User: A phenylalanine on a strand, near a helical face bearing acidic and nonpolar side chains, marks this site on the antibiotic biosynthesis monooxygenase of Leifsonia sp. LS1. My binder is an antibody Fv, numbered sequentially along each chain.

Target: MTMSTTLIATFTARAGEGATVARLIATYADVVRSEPGNERFEPFTDAEDDHRFVVVESYRDDDAFAAHLEARANADFNTELLHHIVEPASVLQFLHPAGA

Starting Fv: VH: EVQLQESGPSLVKPSQTLSLTCSVTGDSITNHENSWIRKFPGNKLEYMGYIDEDGDTYYHPSLKSRISITRDTSKNQYYLQLNSVTTEDTATYYCASLKQGVWGAGTTVTVSS VL: DIVLTQSPATLSVTPGDSVSLSCRASQSVQVYLHWYQQKSHESPRLLIKYAFFRISGIPSRFSGSGSGTDFTLSINSVETEDFGMYFCQQSLLDPQTFGGGTKLEIK

Structure prediction before any mutation:
């Protein structure tokens, strides 16, 4: 039995760039969801700040997540994203099931 | 199994061009991003650049005016050319496919009169 | 360029000791931080990719942790074959960069 790799990614669009970041992540989400090992890739914005993004992600196992990190589409997305966000890079927080 | 092997001169004079070859076996070079890295005396590693699956290149900004990375897909080889070398270019040069974690054995090049 | 600072520069230990090697990045590299071992007269050997994924064939006594700017390579119960240089490398932003290394040596 393999353990899913679950994380959230957070980042904040630069002032006036919320729509640009939303388009980038929406297009990228379709690509990630087509990966064999992806289980979940759901972008959200903070309910009170449409420049603050939270992406909920899950992958079948650690190997599936490593494959996601190695994909050309991931490198291309990150290269473009970093031009439009306040942080030097998106912030990742890895999660475990609370009642597992 | 993918294997990489560097070849070229061990001694180059200042102002000359350093030319190295990486011979790759076990897979096509068009399936990987192929890099050159060097290790200076004192164990400092410098990522010099790459040639990717599509043949596009990236060069470290400090080397951009004098570096060239090329390939020959029919020979499954890629190449480093570093122009106008100085003694500061003395290092062990590695070819590597970093995403696969595969490195050549390295070749030591001394730049000296 | 993202600067990776490794500490300590040298770590002297007896076989059987457990150790931690630090790599700190000048800005976030997320999980795009990799660990290599290099023994004398050998090419670097990839141990850990993406902060914590151990490469196939690497002994389980090696583990990695961290994300963002603060990363650790841990070796539980050091064996004599583990002595040598350890480097971290980031691959988030070009130019990719390496740390200055930690030398693990016998006490």
């Amino acid at each position: 039995m393999t353990m899913s790799t679950t994380l959230i990614a957070t980042f904040t669009a630069r002032a006036g760039e919320g729509a640009t970041v939303a388009r980038l992540i929406a297009t990228y989400a379709d690509v990630v969801r087509s990966e064999p090992g992806n289980e979940r890739f759901e972008p959200f914005t903070d309910a009170e700040d449409d420049h603050r993004f939270v992406v909920v992600e899950s992958y079948r196992d650690d190997d599936a997540f490593a494959a996601h990190l190695e994909a050309r589409a991931n490198a291309d997305f990150n290269t473009e994203l970093l031009h439009h966000i306040v942080e030097p890079a998106s912030v990742l927080q890895f999660l475990h099931p609370a009642g597992a | 199994e993918v294997q990489l092997q560097e070849s070229g001169p061990s001694l180059v004079k200042p102002s000359q061009t350093l030319s190295l070859t990486c011979s790759v076996t076990g897979d096509s070079i068009t399936n990987h991003e192929n890099s050159w890295i060097r290790k200076f005396p004192g164990n400092k590693l410098e990522y010099m650049g790459y040639i990717d699956e599509d043949g596009d290149t990236y060069y470290h900004p400090s080397l951009k005016s004098r570096i060239s990375i090329t390939r020959d897909t029919s020979k499954n080889q890629y190449y480093l050319q570093l122009n106008s070398v100085t003694t500061e270019d003395t290092a062990t040069y590695y070819c590597a496919s970093l995403k696969q974690g595969v490195w050549g054995a390295g070749t030591t090049v001394t730049v000296s009169s | 360029d993202i600067v990776l600072t490794q500490s300590p520069a040298t770590l002297s230990v007896t076989p059987g000791d457990s150790v931690s090697l630090s790599c700190r990045a000048s800005q976030s590299v997320q999980v795009y931080l990799h660990w290599y071992q290099q023994k004398s007269h050998e090419s670097p050997r990839l141990l850990i990719k993406y902060a914590f994924f151990r490469i196939s064939g690497i002994p389980s006594r090696f583990s990695g942790s961290g994300s963002g700017t603060d990363f650790t390579l841990s070796i539980n119960s050091v064996e004599t074959e583990d002595f040598g240089m350890y480097f971290c490398q980031q691959s988030l932003l070009d130019p990719q960069t390496f740390g200055g290394g930690t030398k693990l040596e016998i006490k």

Heavy Leu98, in CDR-H3, has no stable target contact. Does Leu98→Gly leave the target bound more firmly?

Reply: Every structure and outcome I describe is computed, not measured. No, it is predicted to bind about as firmly. Glycine makes no lasting contact either, and the starting Fv remains the parent, the best design so far.

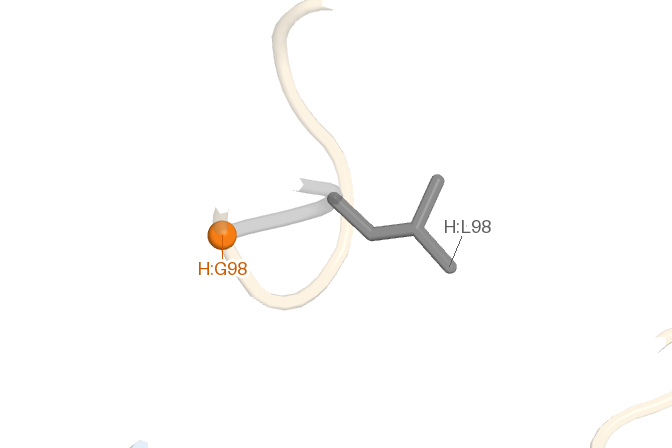
Heavy Leu98→Gly, old side chain gray and new orange, with no target residue near enough to appear in blue. Dashes in these pictures mark polar contacts in a single prediction; the text goes by what most predictions agree on, which may be fewer bonds.

User: Light Tyr32, in CDR-L1, rests on target Leu69 and hydrogen-bonds to Asn74. Would binding suffer with Tyr32→Val?

Reply: Yes, predicted binding suffers, so tyrosine stays. The variant cannot be placed reliably, but valine presumably lacks the reach and hydroxyl those contacts need.

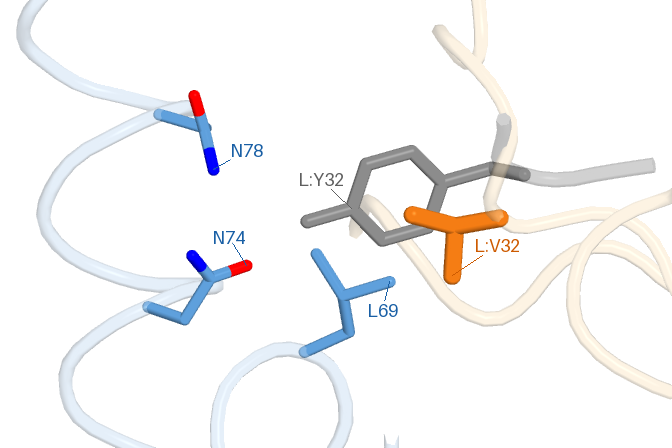
Light Tyr32→Val with target Leu69, Asn74 and Asn78.

User: Light Gln30, in CDR-L1, touches target Ala89 and hydrogen-bonds to Ser90. Before I order Gln30→Leu, does it hurt?

Reply: No, it is predicted to help, and becomes the parent. The pose shifts, putting leucine against target Asn78 and Leu82, while light Ser28 bonds to the target's Pro88 backbone. Nonpolar packing may suit this pose.

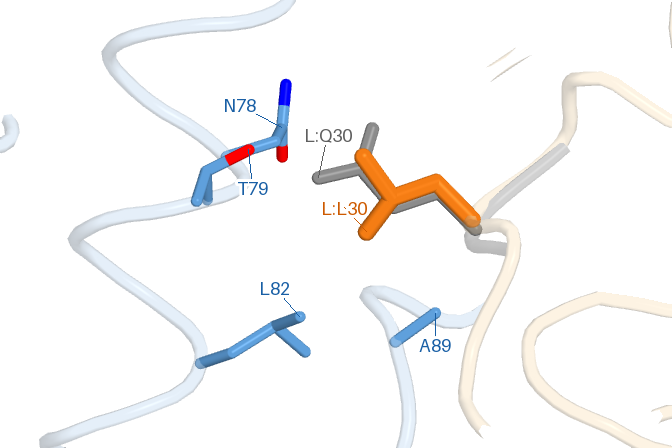
Light Gln30→Leu with target Asn78, Leu82 and Ala89.

User: I need to at least match the parent. Does light Leu30→Glu, replacing that contact with target Asn78 and Leu82, clear the bar?

Reply: No, its computed binding falls short, so leucine stays. Glutamate moves to target Ala89 and Ser90, bonding to the latter's backbone. The shift costs hydrogen bonds to target Pro88, Leu69 and Glu70, which may outweigh the gains.

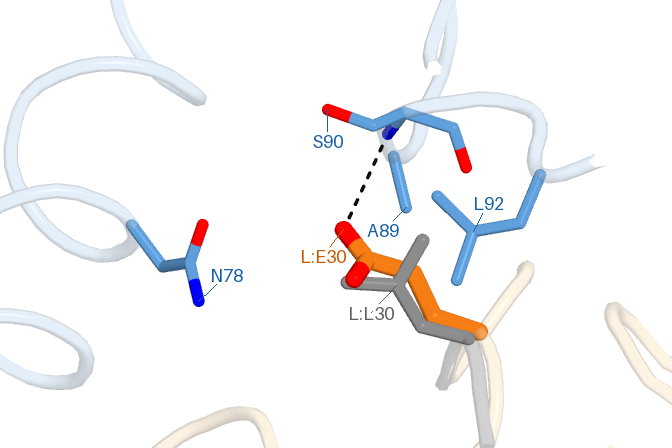
Light Leu30→Glu with target Asn78, Ala89 and Ser90.

User: Does shortening the same leucine, light Leu30→Val, give better affinity?

Reply: No, predicted affinity is about equal, and the parent stands. The new valine and light Val31 settle on target Leu92, perhaps offsetting contacts lost as the pose moves.

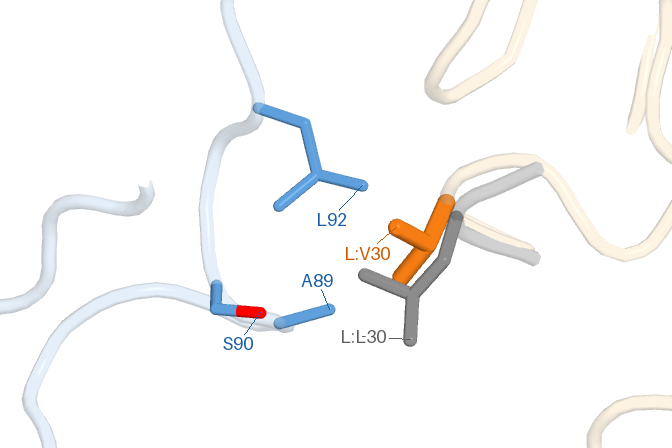
Light Leu30→Val with target Ala89, Ser90 and Leu92.

User: Light Phe53, in CDR-L2, lies against target Asp62, Phe65, Leu69 and Phe94. I'm curious whether Phe53→Ile holds the target more firmly.

Reply: Yes, more firmly as modelled, making this the parent. Isoleucine meets target Asp62 and Ala66. Light Val31 gains target Phe65, and light Leu30 leaves target Asn78 and Leu82 for Ser90 and Leu92. The smaller side chain may let the Fv seat better.

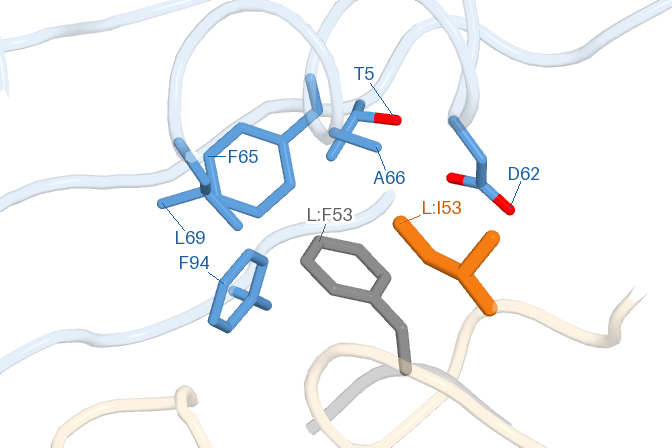
Light Phe53→Ile with target Asp62, Phe65, Ala66 and Phe94.

User: Light Asp94, in CDR-L3, has no consistent target partner. Would binding suffer with Asp94→His?

Reply: No, it is expected to hold steady, probably because histidine finds no partner either. The parent is unchanged.

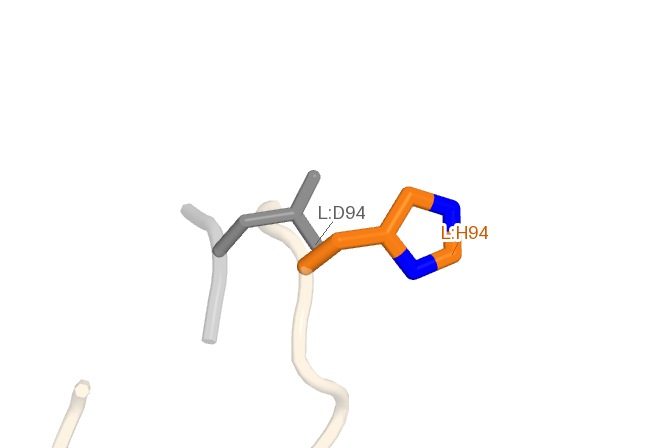
Light Asp94→His, with no target residue close enough to draw.

User: Light Phe52, in CDR-L2, contacts target Phe65 and Phe94. Before Phe52→Leu goes on my order sheet, does it hurt?

Reply: Yes, predicted binding suffers badly, so phenylalanine stays. Leucine touches target Leu92 and Phe94 in a shifted pose, where both it and light Val31 lack contact with target Phe65. A broad ring probably spans the two target rings better.

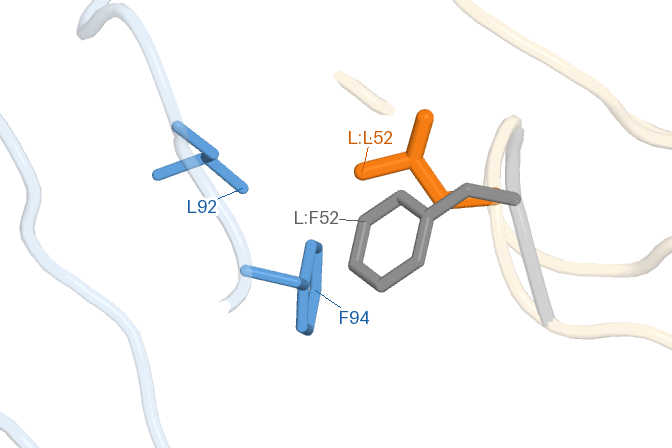
Light Phe52→Leu with target Leu92 and Phe94.

User: Light Leu92, in CDR-L3, makes no lasting target contact. Is Leu92→Phe at least as good as the parent?

Reply: Yes, it surpasses the parent in predicted binding and replaces it. The ring reaches target Leu82 and Ala89, likely covering nonpolar surface that leucine misses.

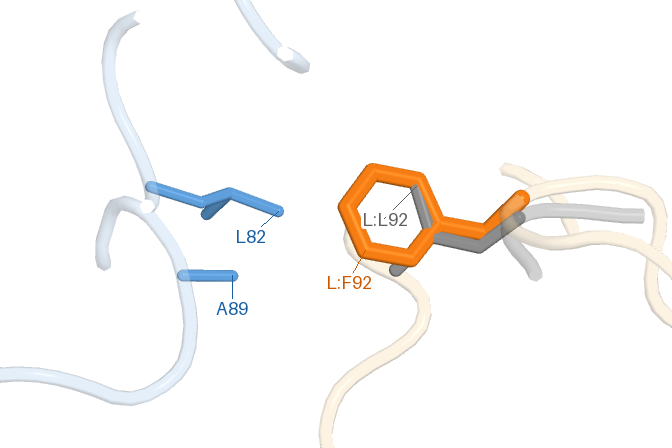
Light Leu92→Phe with target Leu82 and Ala89.

User: Heavy Asp54, in CDR-H2, has no settled contact in this parent. Does Asp54→Gln improve affinity?

Reply: No, computed affinity is about equal, so aspartate stays. Glutamine hydrogen-bonds to target Arg72, perhaps gaining little over bonding to water.

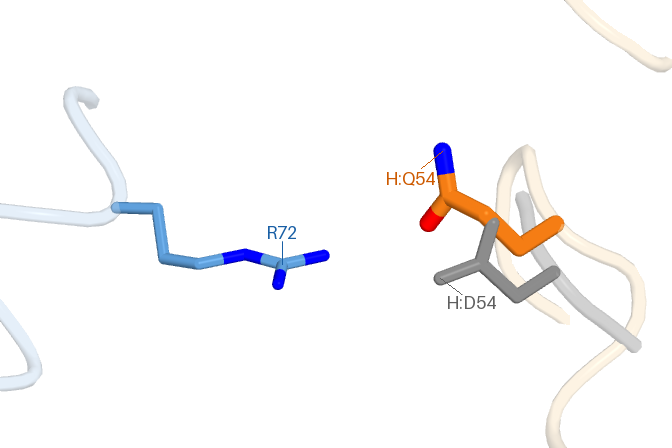
Heavy Asp54→Gln with target Arg72.

User: Light Leu30 now sits against target Ala89, Ser90 and Leu92. I wonder whether Leu30→Glu tightens binding in this round.

Reply: Yes, predicted binding is firmer, and this becomes the parent. Glutamate touches target Ala89 and bonds to the Ser90 backbone. Light Lys49, in the framework, gains a salt bridge to target Glu70, and light Phe52 reaches target Asp62, though light Tyr32 loses a backbone hydrogen bond. The same mutation loses in round four, so the intervening changes at light 53 and 92 plausibly position the loop to accept it.

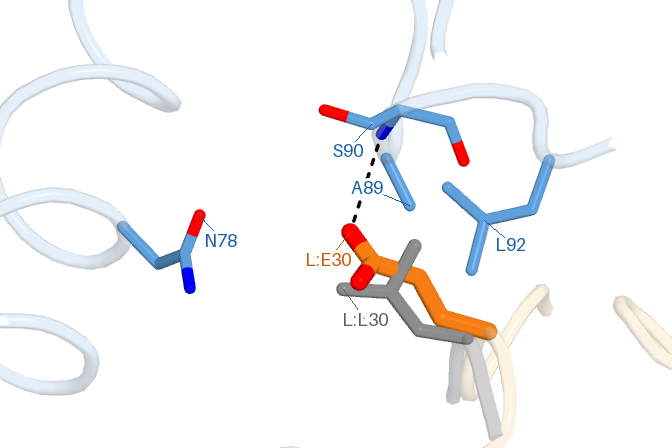
Light Leu30→Glu with target Ala89, Ser90 and Leu92.

User: In this parent, heavy Asp54 forms a salt bridge with target Arg72. Would binding suffer with Asp54→Tyr?

Reply: No, modelled binding holds steady, and the parent stands. Tyrosine only grazes that arginine, suggesting the bridge adds little.

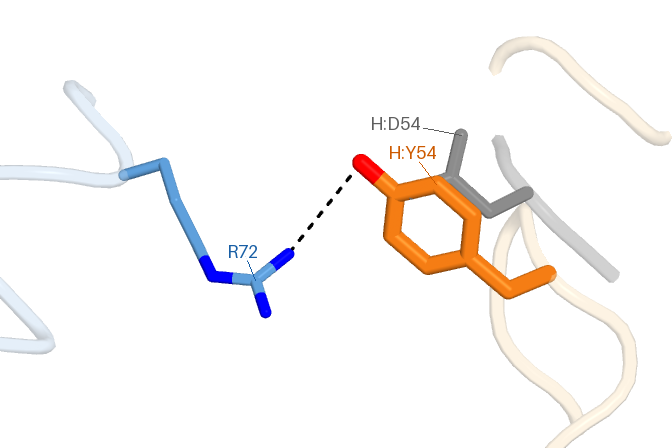
Heavy Asp54→Tyr with target Arg72.

User: Light Ser28, in CDR-L1, just brushes target Ala89. Before I order Ser28→Lys, is it harmful?

Reply: Yes, predicted binding drops sharply, so serine stays. Lysine merely skims target Pro88, Ala89 and Val91, and these contacts don't explain the loss.

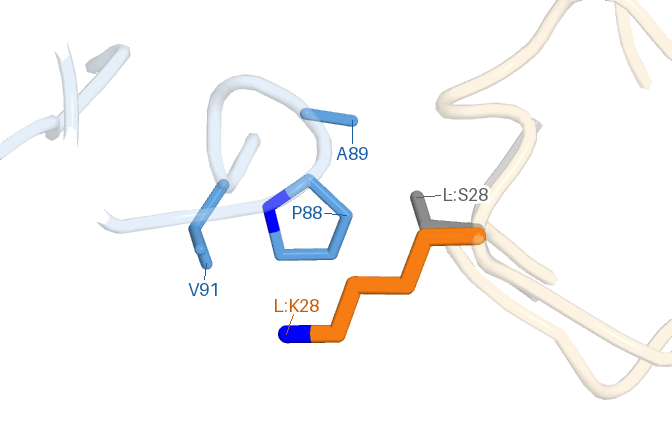
Light Ser28→Lys with target Pro88, Ala89 and Val91.

User: Light Phe92 covers target Leu82 and Ala89. Does Phe92→Asp at least match the parent?

Reply: No, it falls far short in predicted binding and is dropped. Aspartate holds no contact, light Lys49 loses its salt bridge, and light Ile53 leaves target Ala66. A short, charged group seems ill suited to this nonpolar patch.

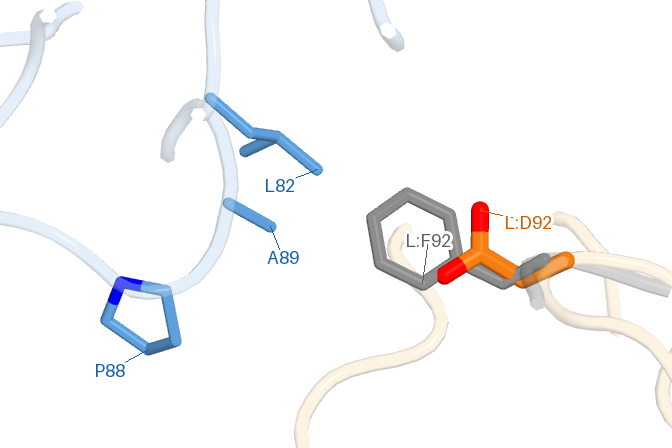
Light Phe92→Asp with target Leu82, Pro88 and Ala89.

User: Light Phe52 now meets target Asp62, Phe65 and Phe94. Does Phe52→Val give better affinity?

Reply: No, computed affinity is far poorer, so the ring stays. Valine keeps none of those contacts, probably because it is too short.

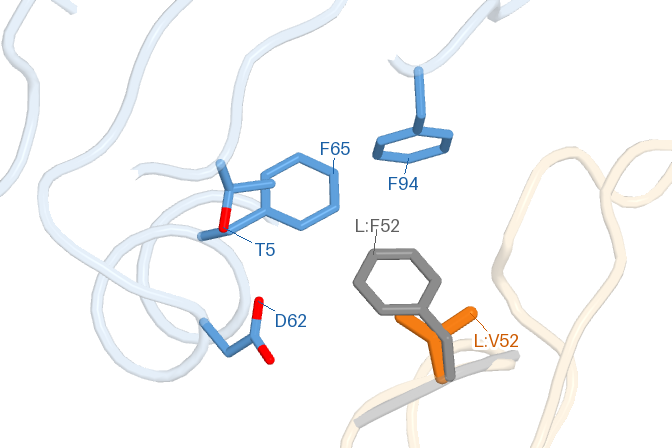
Light Phe52→Val with target Asp62, Phe65 and Phe94.

User: Light Tyr50, in CDR-L2, lies along target Ala66, Leu69 and Glu70, hydrogen-bonding to the glutamate. I'm curious whether Tyr50→Ile binds more firmly.

Reply: No, less firmly by prediction, and tyrosine is kept. Isoleucine touches target Phe65, Ala66 and Leu69 but loses Glu70, so the missing hydroxyl and reach may matter.

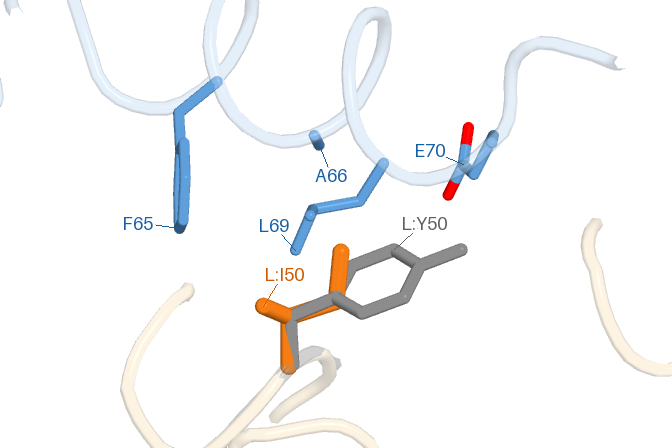
Light Tyr50→Ile with target Phe65, Ala66, Leu69 and Glu70.

User: With light Phe52 against target Asp62, Phe65 and Phe94, would this parent suffer from Phe52→Leu?

Reply: Yes, modelled binding suffers greatly, and the parent stands. Leucine retains only target Phe94, and the salt bridges to target Arg72 and Glu70 disappear. Being nonpolar is apparently not enough here.

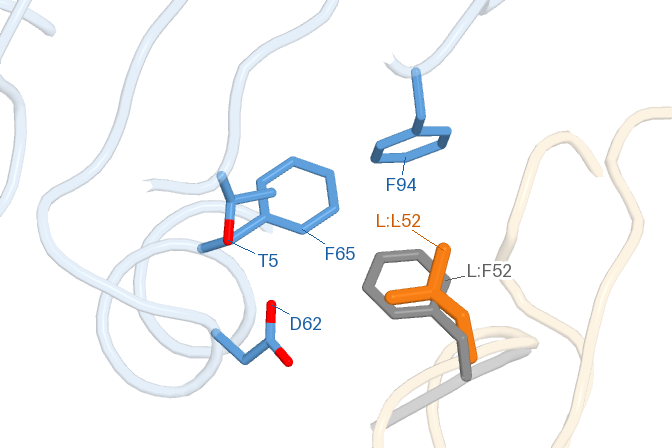
Light Phe52→Leu with target Asp62, Phe65 and Phe94.

User: Before I order light Phe92→Glu, replacing the ring on target Leu82 and Ala89, does it hurt?

Reply: Yes, predicted binding suffers severely, so phenylalanine remains. Glutamate finds no stable contact, and light Lys49 loses target Glu70. Extra length does not seem to rescue an acid here.

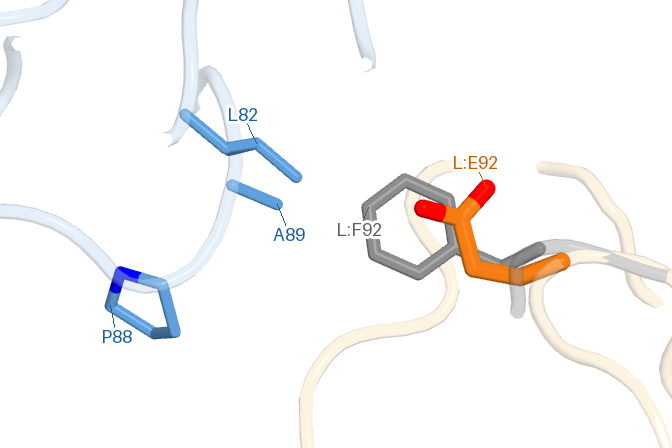
Light Phe92→Glu with target Leu82, Pro88 and Ala89.

User: Which design is best overall?

Reply: The one carrying light Gln30→Glu, reached through leucine, with light Phe53→Ile and Leu92→Phe. Its predicted binding is far better than the starting Fv's, and its interface is modelled with confidence.

Sequence: VH: EVQLQESGPSLVKPSQTLSLTCSVTGDSITNHENSWIRKFPGNKLEYMGYIDEDGDTYYHPSLKSRISITRDTSKNQYYLQLNSVTTEDTATYYCASLKQGVWGAGTTVTVSS VL: DIVLTQSPATLSVTPGDSVSLSCRASQSVEVYLHWYQQKSHESPRLLIKYAFIRISGIPSRFSGSGSGTDFTLSINSVETEDFGMYFCQQSFLDPQTFGGGTKLEIK

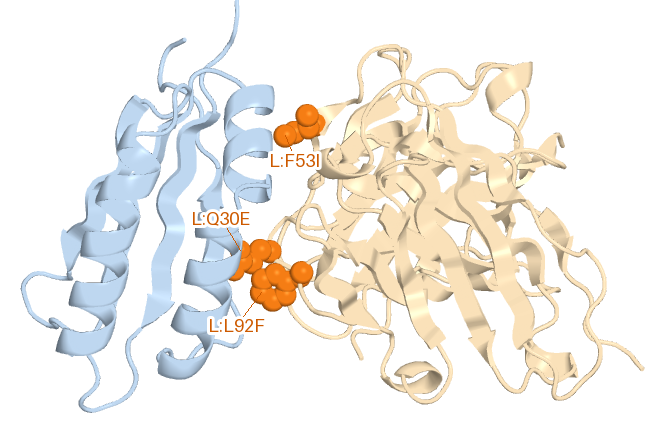
The whole complex, target pale blue and binder pale orange, with mutated side chains as orange spheres.

User: What does this target want from a binder?

Reply: The predictions favor an interface carried by light-chain aromatics: Phe52 against target Phe65 and Phe94, light Phe92 over target Leu82 and Ala89, and tyrosines at light 32 and 50 that touch target Leu69 while bonding to Asn74 and Glu70, respectively. Light 53 does better with isoleucine than phenylalanine. Glutamate at light 30, bonded to the target's Ser90 backbone, is favored only once light Ile53 and Phe92 are in place.

The mutations tried at heavy 54, heavy 98 and light 94 change little. The predictions argue against aliphatic replacements at light 32, 50 and 52, acids at light 92, and lysine at light 28.